Mutating a helical minibinder against a fungal HD/PDEase domain protein

The starting design was an 84-residue minibinder with three helices, modelled against an HD/PDEase domain-containing protein from Dikarya. The target sequence may represent just one domain of that protein.

Target sequence: MCPTPPAQLPSPTTTTSPTQASKSHVPCTPISTAAFEHAAALLAPAILNHSMRVYLYASALATHTSSIYSSNSAQHDLLFTACLFHDLGTCSAHDSGTQRFEVEGANAAVEFLRRYDAVSEAERHAVWTAIACHTSPHIAEGIGELARLVRVGVVVDFGRGEGVAGREVLEGLREGLEREFGREGIEKVLGDAVVRQAAARPEKAPMVSWPGVLYRAWREEPEWEGVNKMF

Starting design: SRSRRRIERIRRRLEGMGPRERRRYLRRQFRSALRELREAMRSLSAAKREGDEERVDEMYRRVFDLVFDIFEIYSMQQEERARS

All structures and binding effects described here are model predictions, and experiments might show something different.

The binder lay against the target mainly through helix 3. Its F64, V67, F68, I70 and F71 covered a largely nonpolar surface that included target P137, F158, L190, W210 and V213. Around that patch, binder D65 and D69 formed salt bridges with target R160, Y60 hydrogen-bonded to target D192, and E72 to target H138. Helix 2 set L34, L37 and M41 against target A217, W218 and W224, while helix 1 reached target G159 through R4.

Every mutation below was made in the binder, on the best design available at that point, which I call the baseline.

1. K48->R + I70->L gave a poorer predicted binder than the starting design, and neither mutation was kept. In helix 2, K48 had only grazed target D192, whereas arginine formed a salt bridge with it and leaned on target W218. In helix 3, leucine at 70 lost most of the contact that isoleucine had made with target V213. Binder L34 also picked up target E225, and E72 lost its hydrogen bond to target H138. The losses may have outweighed the new salt bridge, but the result could not be assigned to either mutation alone.

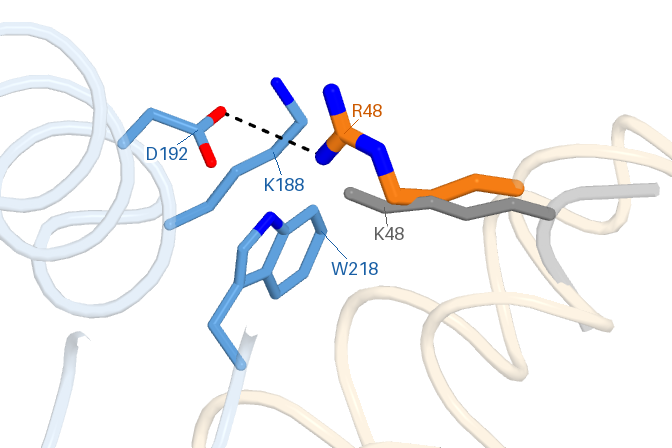
Binder K48->R beside target K188, D192 and W218, with the old side chain in gray, the new one in orange and the target's residues in blue. These views use one predicted model apiece and draw its polar contacts as dashes; the text follows the consensus of the predictions, so the two can differ.

2. For L34->Q, the predicted effect was positive, and this design became the baseline. The helix 2 leucine had rested on target W224, while the glutamine had no consistent partner in this model. Elsewhere, binder E8 came against target E162, and the hydrogen bonds from E72 to target H138 and from R81 to the backbone of target F231 disappeared. These contacts did not readily explain the gain. One possibility is that a polar amide suited this loop better, since target W224 is flanked by glutamates.

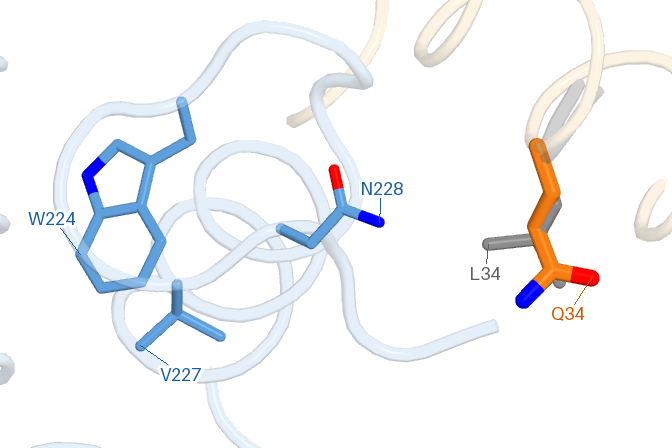
The L34->Q site with target W224, V227 and N228.

3. V67->H had a strongly negative predicted effect and was dropped. Valine had sat in the middle of the helix 3 face, against target W210, V213 and L214. With histidine there, the binder could not be placed reliably on the target, so there were no new contacts to interpret. A larger, polar ring probably fitted badly into a nonpolar space that had accommodated a small branched side chain.

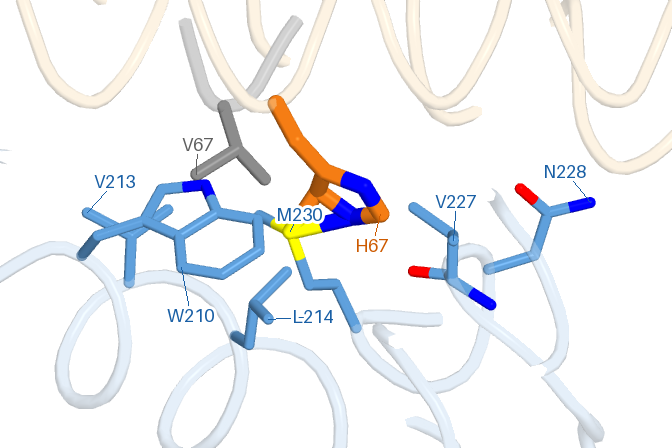
V67->H shown among target residues including W210, V213 and L214.

4. S45->R + R61->K produced a better predicted binder, and both mutations joined L34->Q in the baseline. Serine 45 in helix 2 had made no lasting contact, but the much longer arginine hydrogen-bonded to the backbone of target W218. That residue lies near the end of a target helix, where carbonyl oxygens are often free to accept a donor. In helix 3, lysine at 61 lay against target E187 just as arginine had. The new hydrogen bond was a plausible source of the gain, although the two mutations were never tested separately.

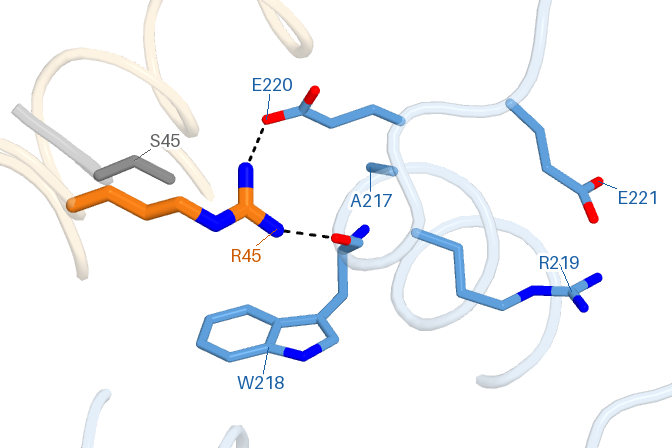
S45->R alongside the target stretch from A217 to E221.

5. Y74->F left predicted binding about the same, so tyrosine stayed. This helix 3 residue had touched target V208. Without the hydroxyl, the ring kept that contact and also met target W224, V227 and F231, while binder R81 gained a hydrogen bond to target N228. The wider footprint brought no clear benefit, suggesting that extra contact at this edge was worth little.

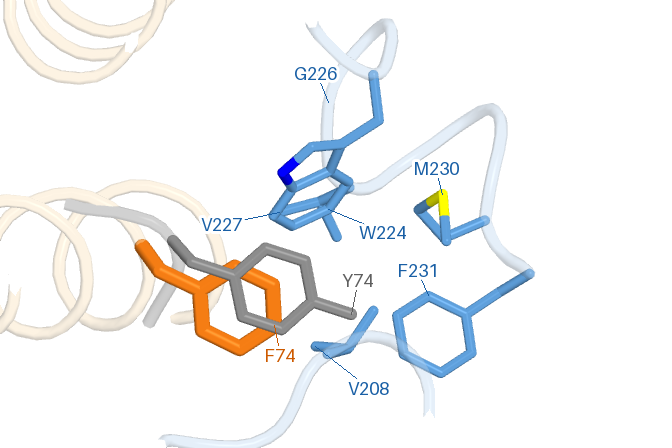
Y74->F with nearby target residues, including V208, W224, V227 and F231.

6. With D69->E, the design was a poorer predicted binder, and the baseline kept aspartate. D69 in helix 3 had formed a salt bridge with target R160, which the glutamate hardly contacted. Binder D65 also lost its backbone hydrogen bond with R160, although R4 gained a hydrogen bond to the backbone of target G159. Since the charge was unchanged, geometry was the likely problem: one extra methylene can carry a carboxylate out of position for pairing with an arginine.

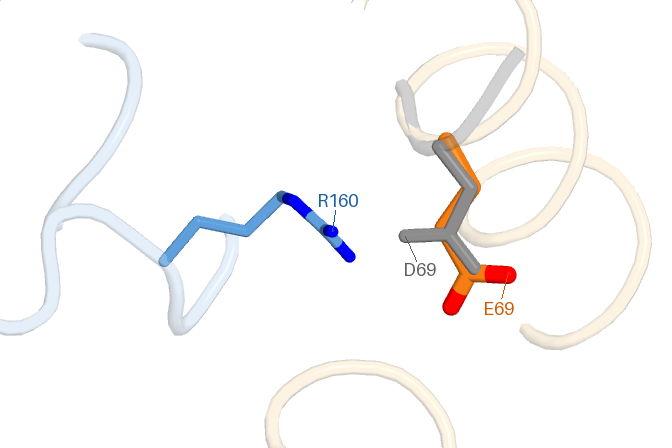
D69->E next to target R160.

7. R4->K + R31->K made no appreciable difference to predicted binding and was not carried forward. In helix 1, lysine at 4 behaved like arginine, lying against target E162 and close to the like charge of target R167. Position 31 in helix 2 had no persistent contact with either side chain in this comparison. Both swaps preserved charge and contacts, which fitted the neutral outcome.

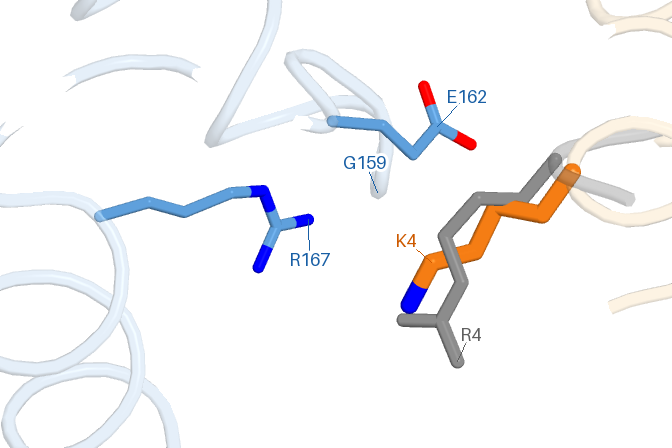
R4->K with target G159, E162 and R167.

8. The predicted effect of D57->R was negative, and the mutation was discarded. Aspartate 57 in helix 3 had been close to target E187, so on paper a charge reversal could have turned repulsion into attraction. The arginine, however, found no stable partner on the target. The contacts did not explain the loss, but they did show that placing an opposite charge nearby was no guarantee of a salt bridge.

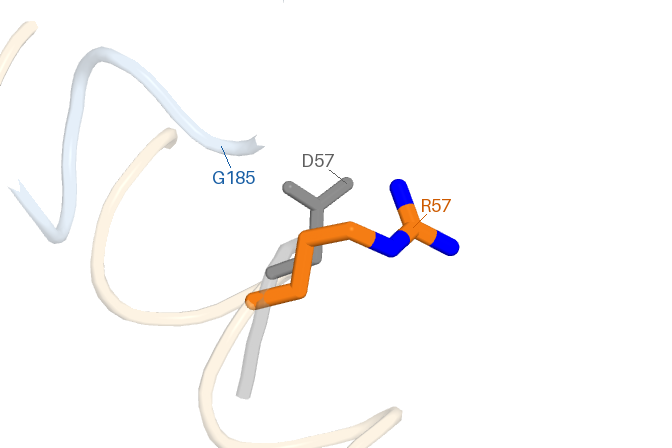
D57->R shown with target G185.

9. S3->K + F68->I yielded a much poorer predicted binder, leaving the baseline as it was. F68 in helix 3 had lain against target F158 and R160, and isoleucine retained only R160. Position 3 in helix 1 merely traded a glancing contact with target R160 for one with G159. Binder F64 also lost target G191 and R4 lost target E162, while E72 gained a salt bridge with R160. Removing the aromatic ring looked the likelier cause, because a shorter, branched side chain cannot cover the same surface, but a contribution from the lysine could not be excluded.

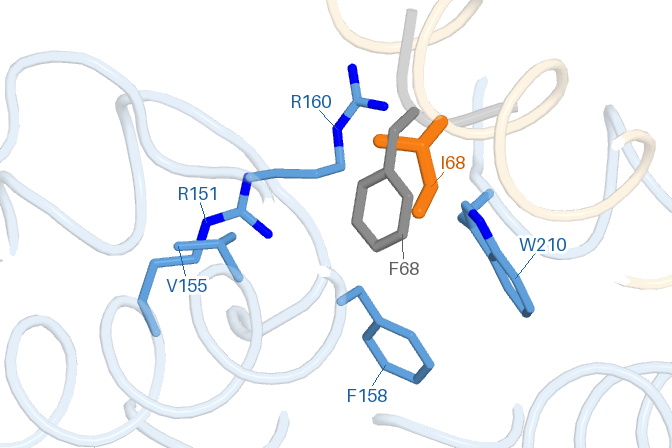
F68->I amid target R151, V155, F158, R160 and W210.

10. F71->M had a strongly positive predicted effect and was added to the baseline. Phenylalanine at this helix 3 position had contacted target P137, V208, S209, W210 and V213. Methionine kept only P137, S209 and W210, but neighbouring turns of the helix engaged: binder E72 settled against target H138, S75 hydrogen-bonded to the backbone of target P137, and E79 hydrogen-bonded to H138. Binder R4 was also no longer close to the positive charge of target R167. A slimmer, flexible side chain may have let the helix seat better against the loop carrying P137 and H138.

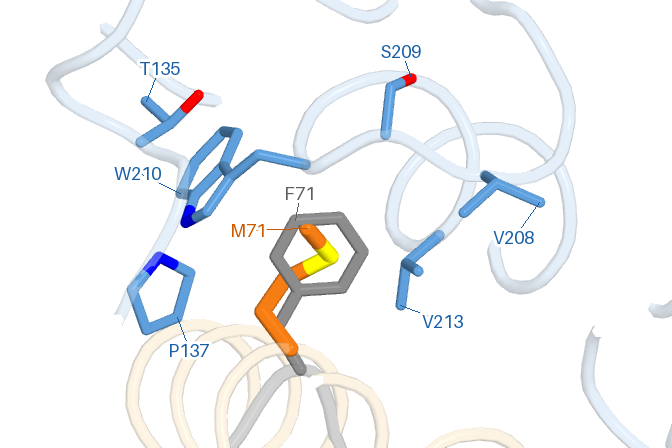
F71->M surrounded by target T135, P137, V208, S209, W210 and V213.

11. Y74->M was roughly neutral for predicted binding and was not adopted. Methionine kept the contact with target V208 and added W224. Meanwhile binder E72, S75 and E79 lost contacts with target H138, and E72 moved onto P137. Gains and losses may have cancelled, though the similar outcome with phenylalanine suggested that position 74 simply tolerated different large, mostly nonpolar side chains.

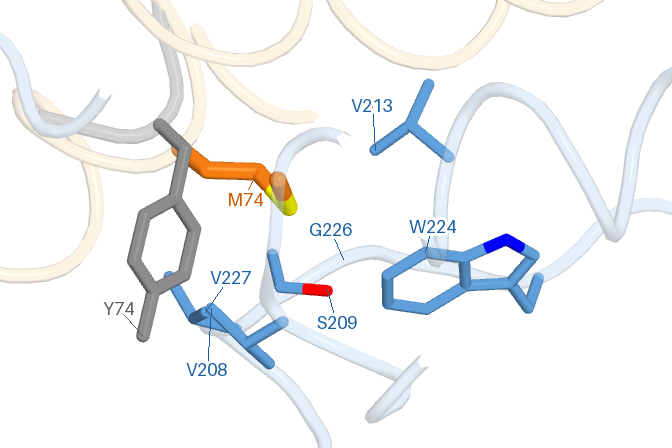
Y74->M near target residues including V208, S209, V213 and W224.

12. After S75->A, predicted binding was essentially unchanged, and serine was retained. Alanine still sat against target P137 and H138, but it had no hydroxyl to donate a hydrogen bond to the P137 backbone. Binder R4 also returned to the vicinity of target R167. The serine's hydrogen bond therefore seemed dispensable, and a small side chain that fitted against the loop was apparently enough at this point on helix 3.

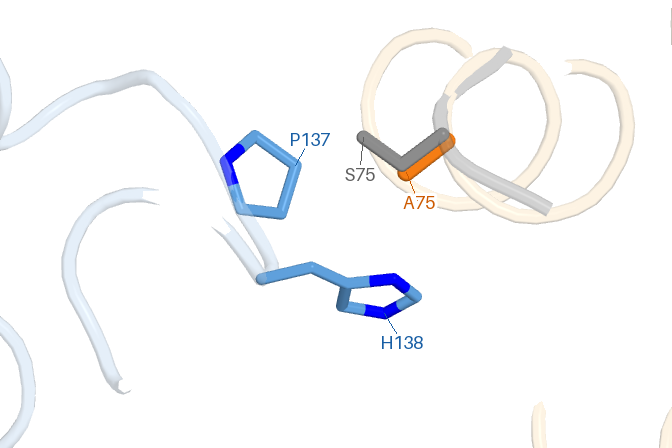
S75->A beside target P137 and H138.

13. L14->M + E72->D came out about level with the baseline as a predicted binder, so neither was kept. Position 14 in helix 1 had no regular target contact before or after. In helix 3, E72 had touched and hydrogen-bonded to target H138, whereas the shorter aspartate formed salt bridges with target R151 and R160. Binder S75 lost its hydrogen bond to target P137 and its contact with H138, and Y74 gained target W224. This looked like an exchange of one polar network for another of similar value.

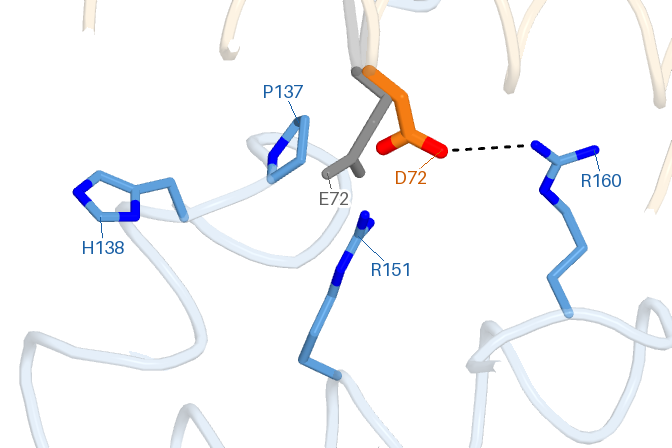
E72->D with target P137, H138, R151 and R160.

14. F30->L + D65->N had little net predicted effect, and the baseline stood. In helix 2, F30 had rested on target W224, while leucine only brushed E225. In helix 3, asparagine at 65 kept the backbone hydrogen bond with target R160 and replaced the salt bridge with a neutral side-chain hydrogen bond. Binder E72 shifted its packing from target H138 to P137 and formed a salt bridge with R151. Unless opposing effects masked each other, neither the ring at 30 nor the charge at 65 was essential.

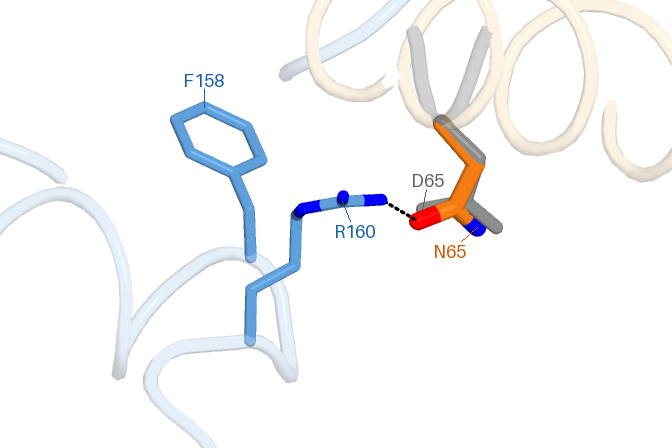
D65->N next to target F158 and R160.

15. Q78->M + A82->D was neither a better nor a poorer predicted binder and was set aside. Both positions lay toward the C-terminal end of helix 3, and neither held a contact with the target before or after mutation. The added hydrophobic group and negative charge presumably had nothing to act on.

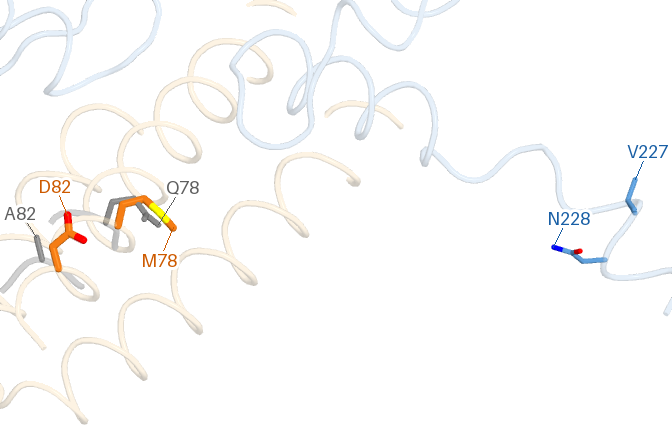
Q78->M + A82->D shown with target V227 and N228.

16. For E8->Q, predicted binding stayed about where it was, and glutamate remained. E8 in helix 1 had been near the like charge of target E162, and the neutral glutamine rested against that residue. Binder Y74 also reached target W224, and Q77 hydrogen-bonded to the backbone of target E225. The repulsion may have been weak to begin with, as is common where water screens charges at the rim of an interface.

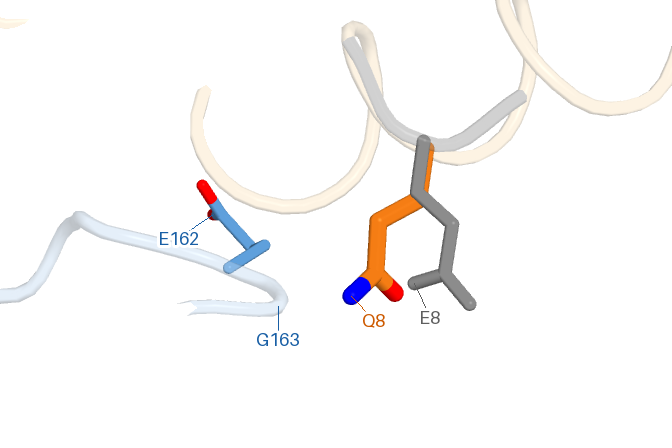
E8->Q beside target E162 and G163.

17. I70->S + A82->L brought no clear change in predicted binding and was not taken forward. In helix 3, serine gave up most of isoleucine's contact with target V213, and position 82 remained without a partner. Elsewhere, binder R27 met target E225, Q77 hydrogen-bonded to its backbone, and Y74 met target W224. Those contacts may have compensated, or I70 may have contributed little. Leucine at 70 had loosened the same V213 contact in design 1, so that loosening alone was a doubtful explanation for the earlier loss.

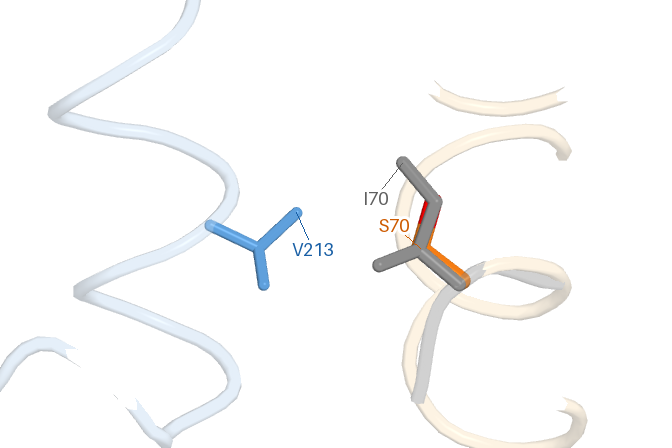
I70->S next to target V213.

18. The predicted effect of D65->A was negligible, and aspartate stayed in the baseline. Alanine lost both the salt bridge and the backbone hydrogen bond with target R160, leaving only a faint contact. In helix 1, binder S3 and E8 gained backbone hydrogen bonds with target R160 and E162, respectively, while R4 came near target R167. Together with the asparagine variant, this suggested that the charge at 65 was optional, in contrast to the sensitivity of D69 one turn further along helix 3.

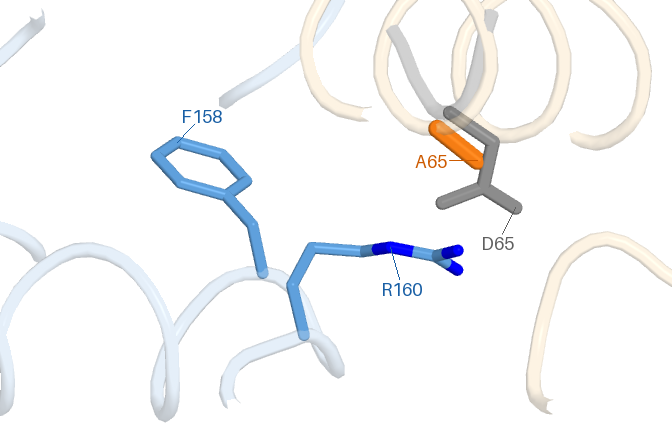
D65->A with target F158 and R160.

The best design overall was design 10, which carried L34->Q + S45->R + R61->K + F71->M and was a far better predicted binder than the starting design.

Final sequence: SRSRRRIERIRRRLEGMGPRERRRYLRRQFRSAQRELREAMRSLRAAKREGDEERVDEMYKRVFDLVFDIMEIYSMQQEERARS

Its interface was modelled with confidence, with helix 3 still covering the nonpolar patch. In this final model, helix 2 also engaged the target's acidic loop. Binder Q34 touched target E223 and hydrogen-bonded to the W224 backbone, R45 paired with target E220, and R31, R35 and R38 formed salt bridges with target E223. The contacts of Q34 and R31 had not been evident when those positions were mutated, so they were less certain than the central ones.

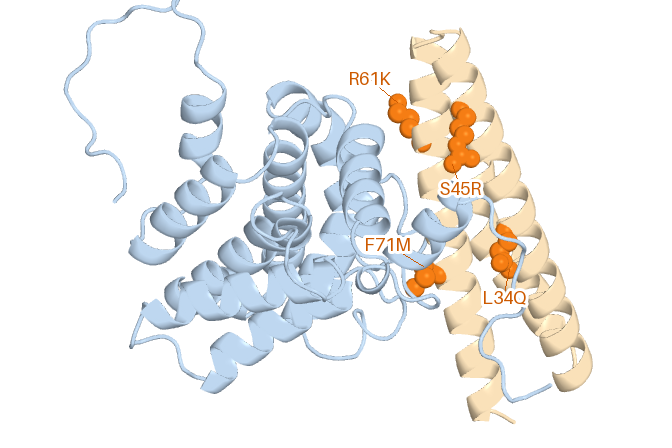
The whole final complex, with the target in pale blue, the binder in pale orange and the side chains that differ from the start as orange spheres.

For this target, the predictions favored a helix presenting a well-fitted nonpolar face to target F158, W210 and V213. That meant a small hydrophobic residue at binder position 67, probably an aromatic ring at 68, and flexible methionine in preference to phenylalanine at 71. Binder Y60, F64, L37 and M41 contacted the target in both the starting and final designs, but their preferences were not tested. Around that core, the predictions favored aspartate at 69 for target R160, polar glutamine at 34 beside the acidic loop, and arginine at 45 reaching target W218, tested only together with lysine at 61.

They disfavored histidine at 67, the longer acid at 69 and arginine at 57, along with the pairs S3->K + F68->I and K48->R + I70->L. Binder positions 8, 65, 74 and 75 tolerated the replacements tried without benefiting from them. Overall, the predictions favored side chains of suitable shape and length at the centre of the interface over additional contacts at its edges.